# Mutational analysis of a minibinder against a hydrogenase maturation protease

The target is a bacterial hydrogenase maturation protease.

Target sequence: MIKTIYIFGNPDLDFDSLPFRILPELKKRFPKIDFETKDPNEELEMPEELVIIDTVKGIKQPHVFSKLSDLAGHPNISVHDFDLYSHLKLLEKLGRIKKIKIIGIPPSISESEAIEEVSLILRQTAKF

Starting binder sequence: MDIAELALELAEKRLRYAELRLANQRRRAYRENGGRPTPAQRALLRKYRRKIRRHQRQIRAIERYLRSGQSGIDPAELVKNLGIK

Computed backbone of the complex, before any changes:
Amino acid sequence: MIKTIYIFGNPDLDFDSLPFRILPELKKRFPKIDFETKDPNEELEMPEELVIIDTVKGIKQPHVFSKLSDLAGHPNISVHDFDLYSHLKLLEKLGRIKKIKIIGIPPSISESEAIEEVSLILRQTAKF
Amino acid sequence: MDIAELALELAEKRLRYAELRLANQRRRAYRENGGRPTPAQRALLRKYRRKIRRHQRQIRAIERYLRSGQSGIDPAELVKNLGIK
């Protein structure tokens, strides 16, 4: 069962991105999940499973990536925040990442679509 | 790719970021308060100053390790002892 989900963003720049815009509604729908906003360039206490909601370019619908290599193997797919990806790649090479899930949201869909699709993903994941 | 070199790269990125955040928070305090930061802004300034010093210490320690050629020291243990997460 997922307890904590991270949303990464630069606190000076990123509050209007789709993950941040849908966050209040996700909190209402999933009160048992602790949604934490994090700075991608600061140190992270690594949970048993790192679960992230982030913008991912090059996908048409929200999608769950279970390995960082799934992002690197697709030249048309990139995370919105290149600093996040670079940081996670370094942490992976250092052996700091145990399990990861990236719930990628395309920047092109509406807030209502993102809310519904991410909610569906979270309901499916929470049943484990 | 060597664990010590990866850790150095990470510490350097974190140092540059902490320096940028400190500079941004100083400019914000000046703009909003005529150069007098609020207690919350002072706390943020102290936070980033501590992070800068911490990352500088990490970088210096890793650089010493790399220059020394101390192949008998486990680089994974070095990284752990420096608190690089």

Every structure and binding outcome reported here is a computational prediction, not a measurement.

## 1. Arg21Lys and Ile84Lys

Owing to Arg21Lys and Ile84Lys in the binder, the complex is predicted to weaken. Arg21, in helix 1, originally forms salt bridges with target Asp12 and Asp39, while the backbone of loop residue Ile84 hydrogen-bonds to target Arg96. The variant cannot be placed reliably on the target, so the cause is unresolved. The starting sequence remains the working design.

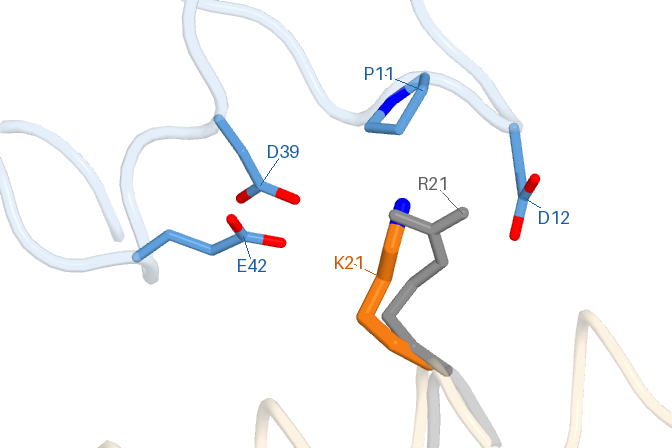
Arg21Lys overlaid on the earlier pose near target Asp12 and Asp39, with the old side chain gray, the new one orange and target residues blue. The close-ups each come from a single predicted structure, whose polar contacts are dashed; the text counts only contacts that most of the models share.

## 2. Arg21Leu

Relative to the working design, Arg21Leu greatly strengthens the predicted association. The arginine's salt bridges give way to leucine packing against target Asn10 and Leu13. The binder shifts: its Ile3 reaches target Lys93 and Leu94, and its Tyr17 leaves target Asp39 and Asn41. A compact hydrophobic side chain probably lets helix 1 seat more favorably. The mutation is carried forward.

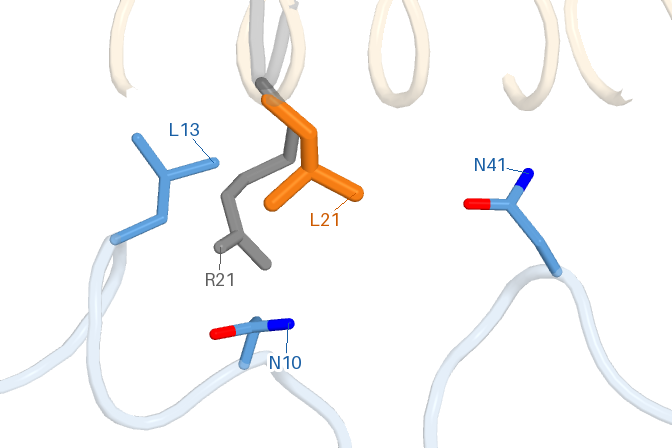
Arg21Leu near target Asn10, Leu13 and Asn41, with the old binder overlaid on the new pose.

## 3. Lys51Tyr and Lys85Val

Predicted binding after Lys51Tyr and Lys85Val is far better than that of the working design. In helix 2, position 51 trades salt bridges with target Asp39 and Glu42 for aromatic packing on both and a hydrogen bond to Glu42. The binder's terminal residue 85 leaves target Glu43 and His87 to rest against Leu90 and Leu91, a natural setting for valine. Either mutation could account for the gain, and both enter the working design.

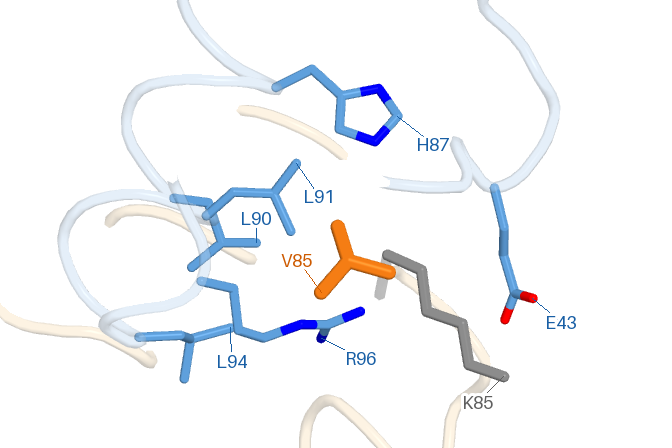
Lys85Val with target Glu43, His87, Leu90 and Leu91.

## 4. Arg28His

With Arg28His, the modelled complex stays about as stable as before. Arg28, in helix 1, engages target Asp12 through a salt bridge and a hydrogen bond to its backbone, whereas histidine makes no lasting contact. These interactions appear to contribute little, perhaps because water competes for them. The mutation is not retained.

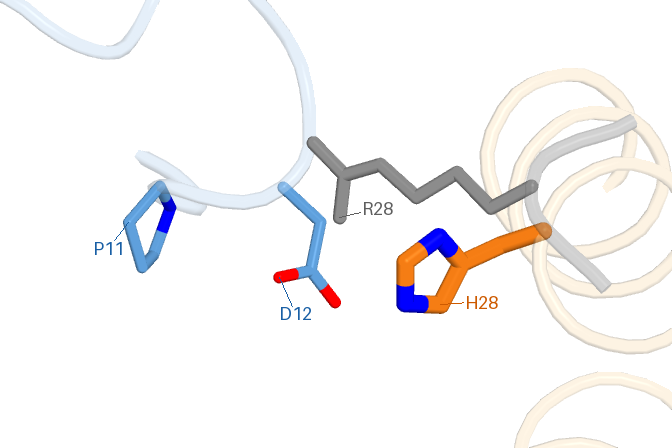
Arg28His with target Pro11 and Asp12.

## 5. Lys13Arg and Tyr17Phe

Relative to the working design, Lys13Arg and Tyr17Phe leave the predicted association essentially unaltered. In helix 1, Arg13 preserves the hydrogen bond to target Ser86 and also reaches His80 and Asp83. Phe17 lacks the tyrosine's hydrogen bonds to target Asn10 and Asp16 but still lies against Asn10, Leu13 and Pro40. The ring may matter more than its hydroxyl, or the mutations may offset each other. Neither is kept.

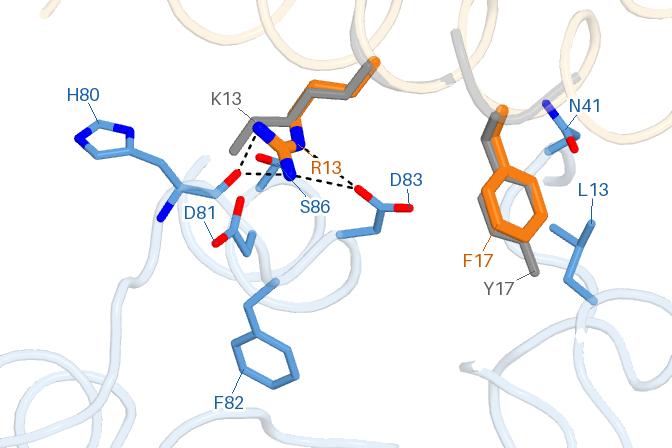
Tyr17Phe and Lys13Arg with target Leu13, His80, Phe82, Asp83 and Ser86.

## 6. Lys13Arg and His55Phe

Computed binding after Lys13Arg and His55Phe is worse than that of the working design. Here Arg13 only hydrogen-bonds to target Ser86. In helix 2, Phe55 stays against target Asn41 but cannot reproduce the histidine's hydrogen bond. Since Lys13Arg is tolerated in round 5, His55Phe is the likelier cause, although neither is tested alone. Both are dropped.

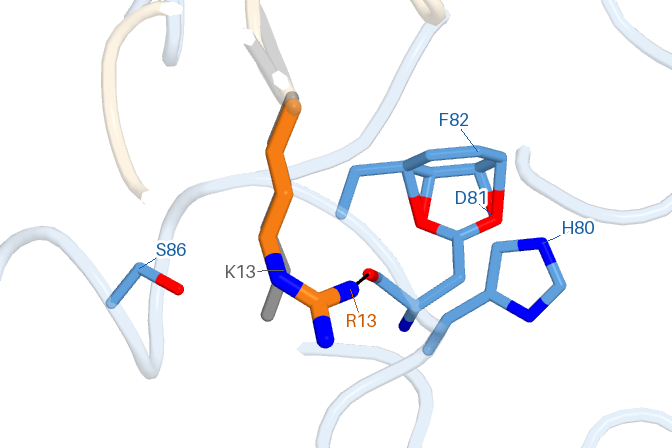
Lys13Arg with target His80, Asp81, Phe82 and Ser86.

## 7. Leu10Asp and Arg54Pro

Owing to Leu10Asp and Arg54Pro, the complex is expected to weaken sharply. Asp10, in helix 1, still meets target Ser86 and His87 and adds a hydrogen bond to the latter, but it places a charge where leucine had packed. Pro54 loses the arginine's bonds to target Asn41 and Glu42 and may distort helix 2. Either effect could be costly, and the pair is discarded.

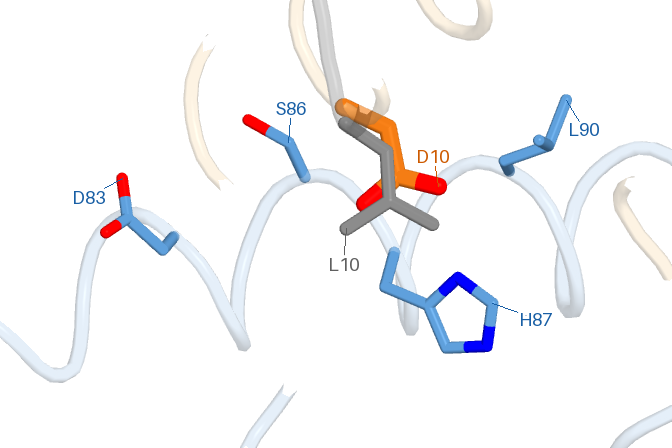
Leu10Asp with target Asp83, Ser86, His87 and Leu90.

## 8. Leu6Trp and Tyr51Asn

Relative to the working design, Leu6Trp and Tyr51Asn weaken the modelled association. Trp6, in helix 1, retains the leucine's contacts with target Lys89, Leu90 and Lys93 and extends to Tyr85 and Ser86. Asn51 merely grazes target Asn41, giving up the tyrosine's hold on Asp39 and Glu42. That loss plausibly outweighs any benefit from tryptophan. Neither mutation is adopted.

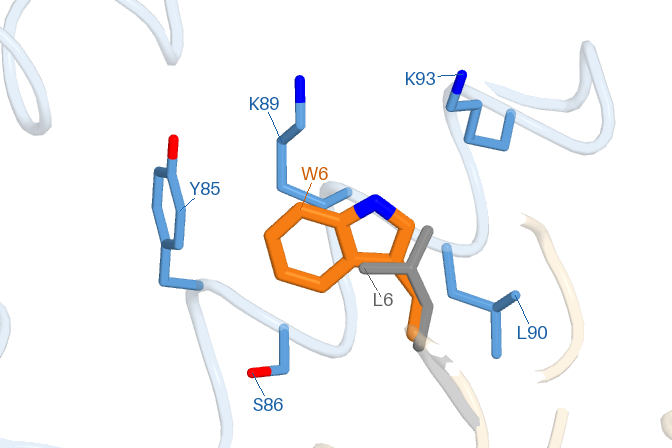
Leu6Trp with target Tyr85, Ser86, Lys89, Leu90 and Lys93.

## 9. Thr38Asn and Arg54Lys

Predicted binding after Thr38Asn and Arg54Lys is on par with that of the working design. Binder position 38 lies in a loop and has no persistent target contact with either side chain. Lys54 loses the arginine's salt bridge to target Glu42 and hydrogen bond to the Asn41 backbone, suggesting that these are dispensable. The working design is unchanged.

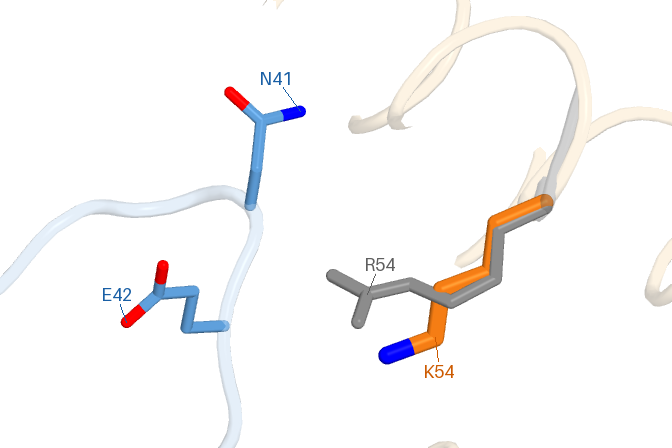
Arg54Lys with target Asn41 and Glu42.

## 10. Arg54Phe

Owing to Arg54Phe, the computed complex weakens. Phenylalanine only brushes target Asn41, and binder Arg14 loses its contacts with target Asn41 and the Glu42 backbone. Lysine also forfeits the bonds of Arg54 without evident cost, so the penalty more likely reflects aromatic bulk or the removal of positive charge beside an acidic loop. Arg54 stays.

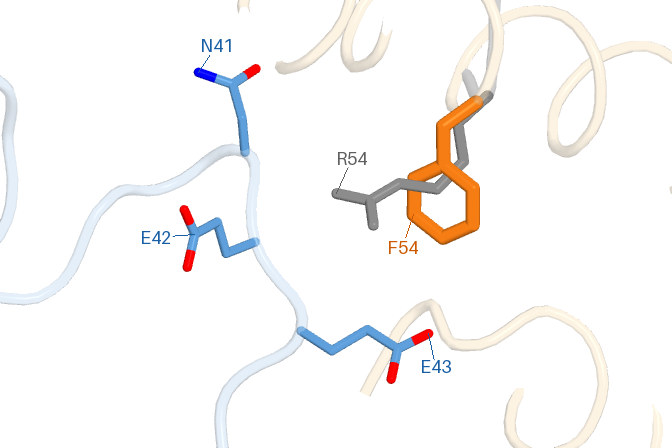
Arg54Phe with target Asn41, Glu42 and Glu43.

## 11. Arg16Phe and Tyr51Arg

Relative to the working design, Arg16Phe and Tyr51Arg greatly weaken the predicted association. In helix 1, Phe16 abandons the arginine's salt bridge to target Asp81 and its contact with Phe82. Arg51 pairs with target Asp39 but no longer engages Glu42. The effects cannot be separated, though complementary charge at position 51 is not enough to rescue this variant. Both mutations are set aside.

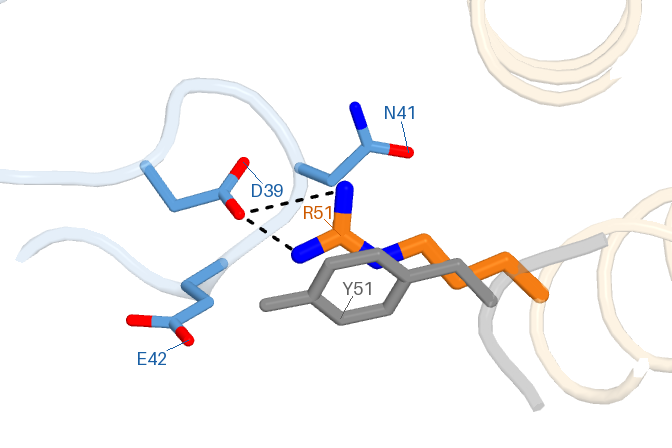
Tyr51Arg with target Asp39, Asn41 and Glu42.

## 12. Arg14Ser and Tyr48Met

Modelled binding after Arg14Ser and Tyr48Met is far worse than that of the working design. From helix 1, Arg14 hydrogen-bonds to target His87 and the backbone of Pro40 and Glu42, linking a helix and a loop. Serine seems too short for this and only skims the loop. In helix 2, Met48 loses the tyrosine's hydrogen bond to target Asp12, which may add to the penalty. Neither is retained.

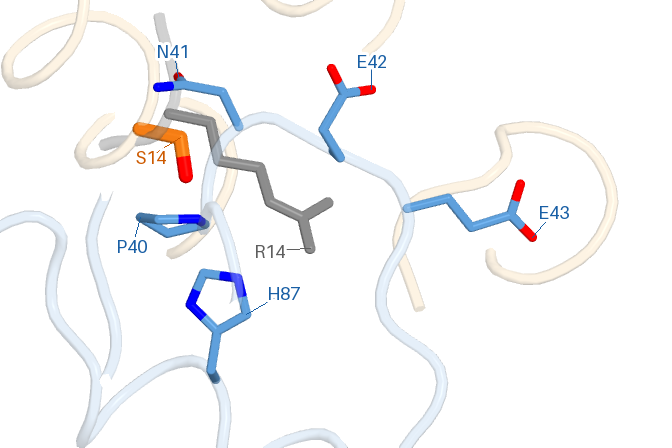
Arg14Ser with target Pro40, Asn41, Glu42 and His87.

## 13. Arg54Lys

With Arg54Lys alone, the complex is predicted to hold about as well as before. The contacts with target Asn41 and Glu42 again disappear. Together with rounds 9 and 10, this suggests that a flexible, positive side chain matters more here than those particular bonds. The working design keeps arginine.

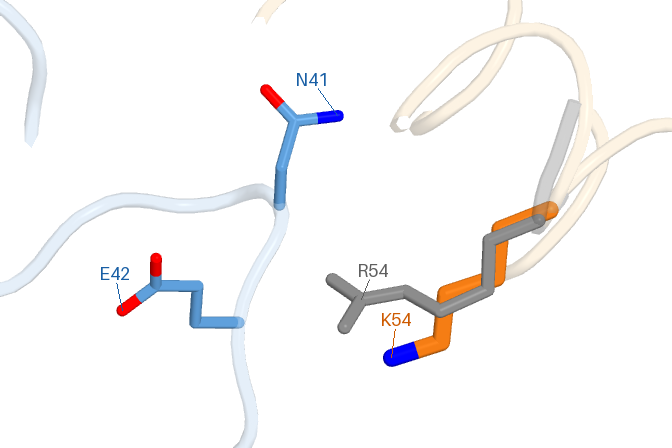
Arg54Lys beside target Asn41 and Glu42.

## 14. Ala18Tyr and Leu44Arg

Relative to the working design, Ala18Tyr and Leu44Arg weaken the computed association. Ala18, in helix 1, scarcely reaches target Asn41, whereas tyrosine hydrogen-bonds to both Asp39 and Asn41. However, binder Arg14 loses its hold on target Asn41 and Glu42, possibly through crowding. In helix 2, Arg44 gives up the leucine's marginal contact with target Asp12. Neither effect is isolated, and the pair is dropped.

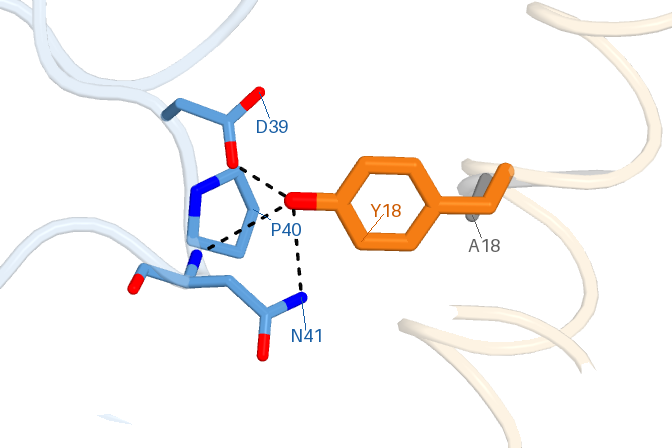
Ala18Tyr with target Asp39, Pro40 and Asn41.

## 15. Ile3Ala and Arg14Phe

Expected binding after Ile3Ala and Arg14Phe is far worse than that of the working design. Near the start of helix 1, Ala3 retains little of the isoleucine's packing against target Lys93 and Leu94. Phe14 rests on target Pro40 and His87 and bonds to Asn41 through its backbone, but its ring cannot replace the arginine's hydrogen bonds. Both losses may contribute, and neither mutation is kept.

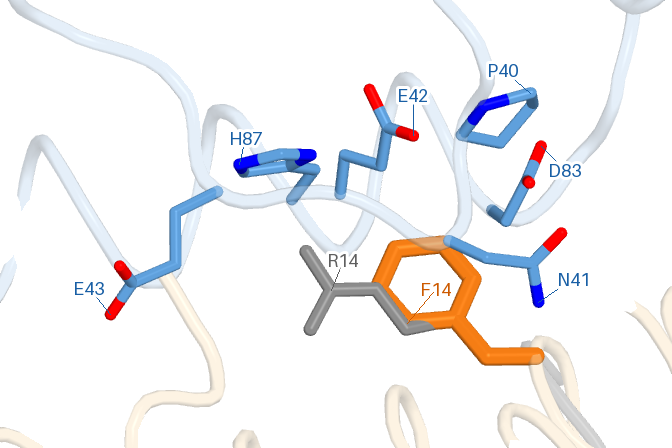
Arg14Phe with target Pro40, Asn41, Glu42 and His87.

## 16. Asn24Met and Arg28Ala

Owing to Asn24Met and Arg28Ala, the complex is predicted to weaken. Both helix 1 positions lose their bonds to target Asp12, as does binder Tyr48, although Met24 still touches target Leu13. Round 4 suggests that the Arg28 contacts alone are expendable, so the cost may come from releasing target Asp12 more completely. The pair is not adopted.

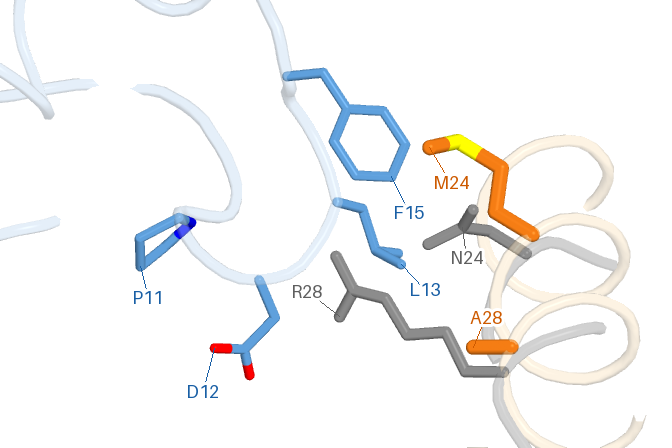
Asn24Met and Arg28Ala with target Pro11, Asp12, Leu13 and Phe15.

## Final design and target preferences

The best variant is that of round 3, combining Arg21Leu, Lys51Tyr and Lys85Val. It is predicted to bind far better than the start, and its interface is modelled with confidence.

Final binder sequence: MDIAELALELAEKRLRYAELLLANQRRRAYRENGGRPTPAQRALLRKYRRYIRRHQRQIRAIERYLRSGQSGIDPAELVKNLGIV

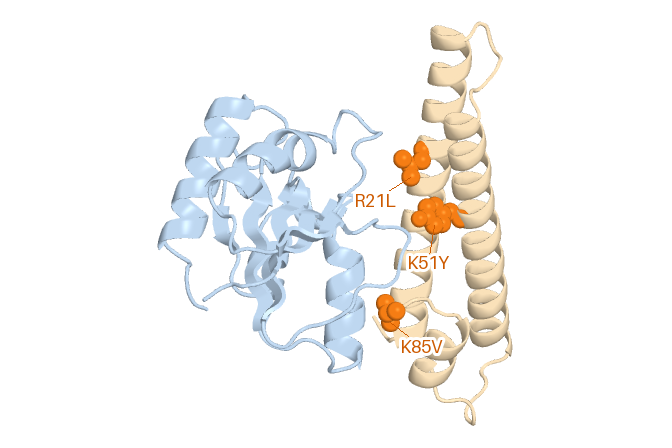
The final complex, with the target pale blue, the binder pale orange and side chains that differ from the start as orange spheres.

The predictions favor packing over salt bridges at three binder positions: leucine at 21 against target Asn10 and Leu13, tyrosine at 51 across target Asp39, Asn41 and Glu42, and valine at 85 against target Leu90 and Leu91. Only the leucine's benefit is shown in isolation.

Paired mutations also support keeping the binder's Arg14 as a long hydrogen-bond donor, Ile3 and Leu10 as hydrophobic contacts, and Arg16, Asn24, Tyr48 and His55 as polar partners for the target's loops. Binder position 17 appears to accept tyrosine or phenylalanine, 13 and 54 lysine or arginine, and 28 arginine or histidine.

The predictions disfavor phenylalanine at 54 and, less certainly, proline there, aspartate at 10 and bulk at 18. Added contacts do not ensure better modelled binding: every variant that breaks the bond between binder Arg14 and the target Glu42 backbone fares worse, whatever it gains elsewhere.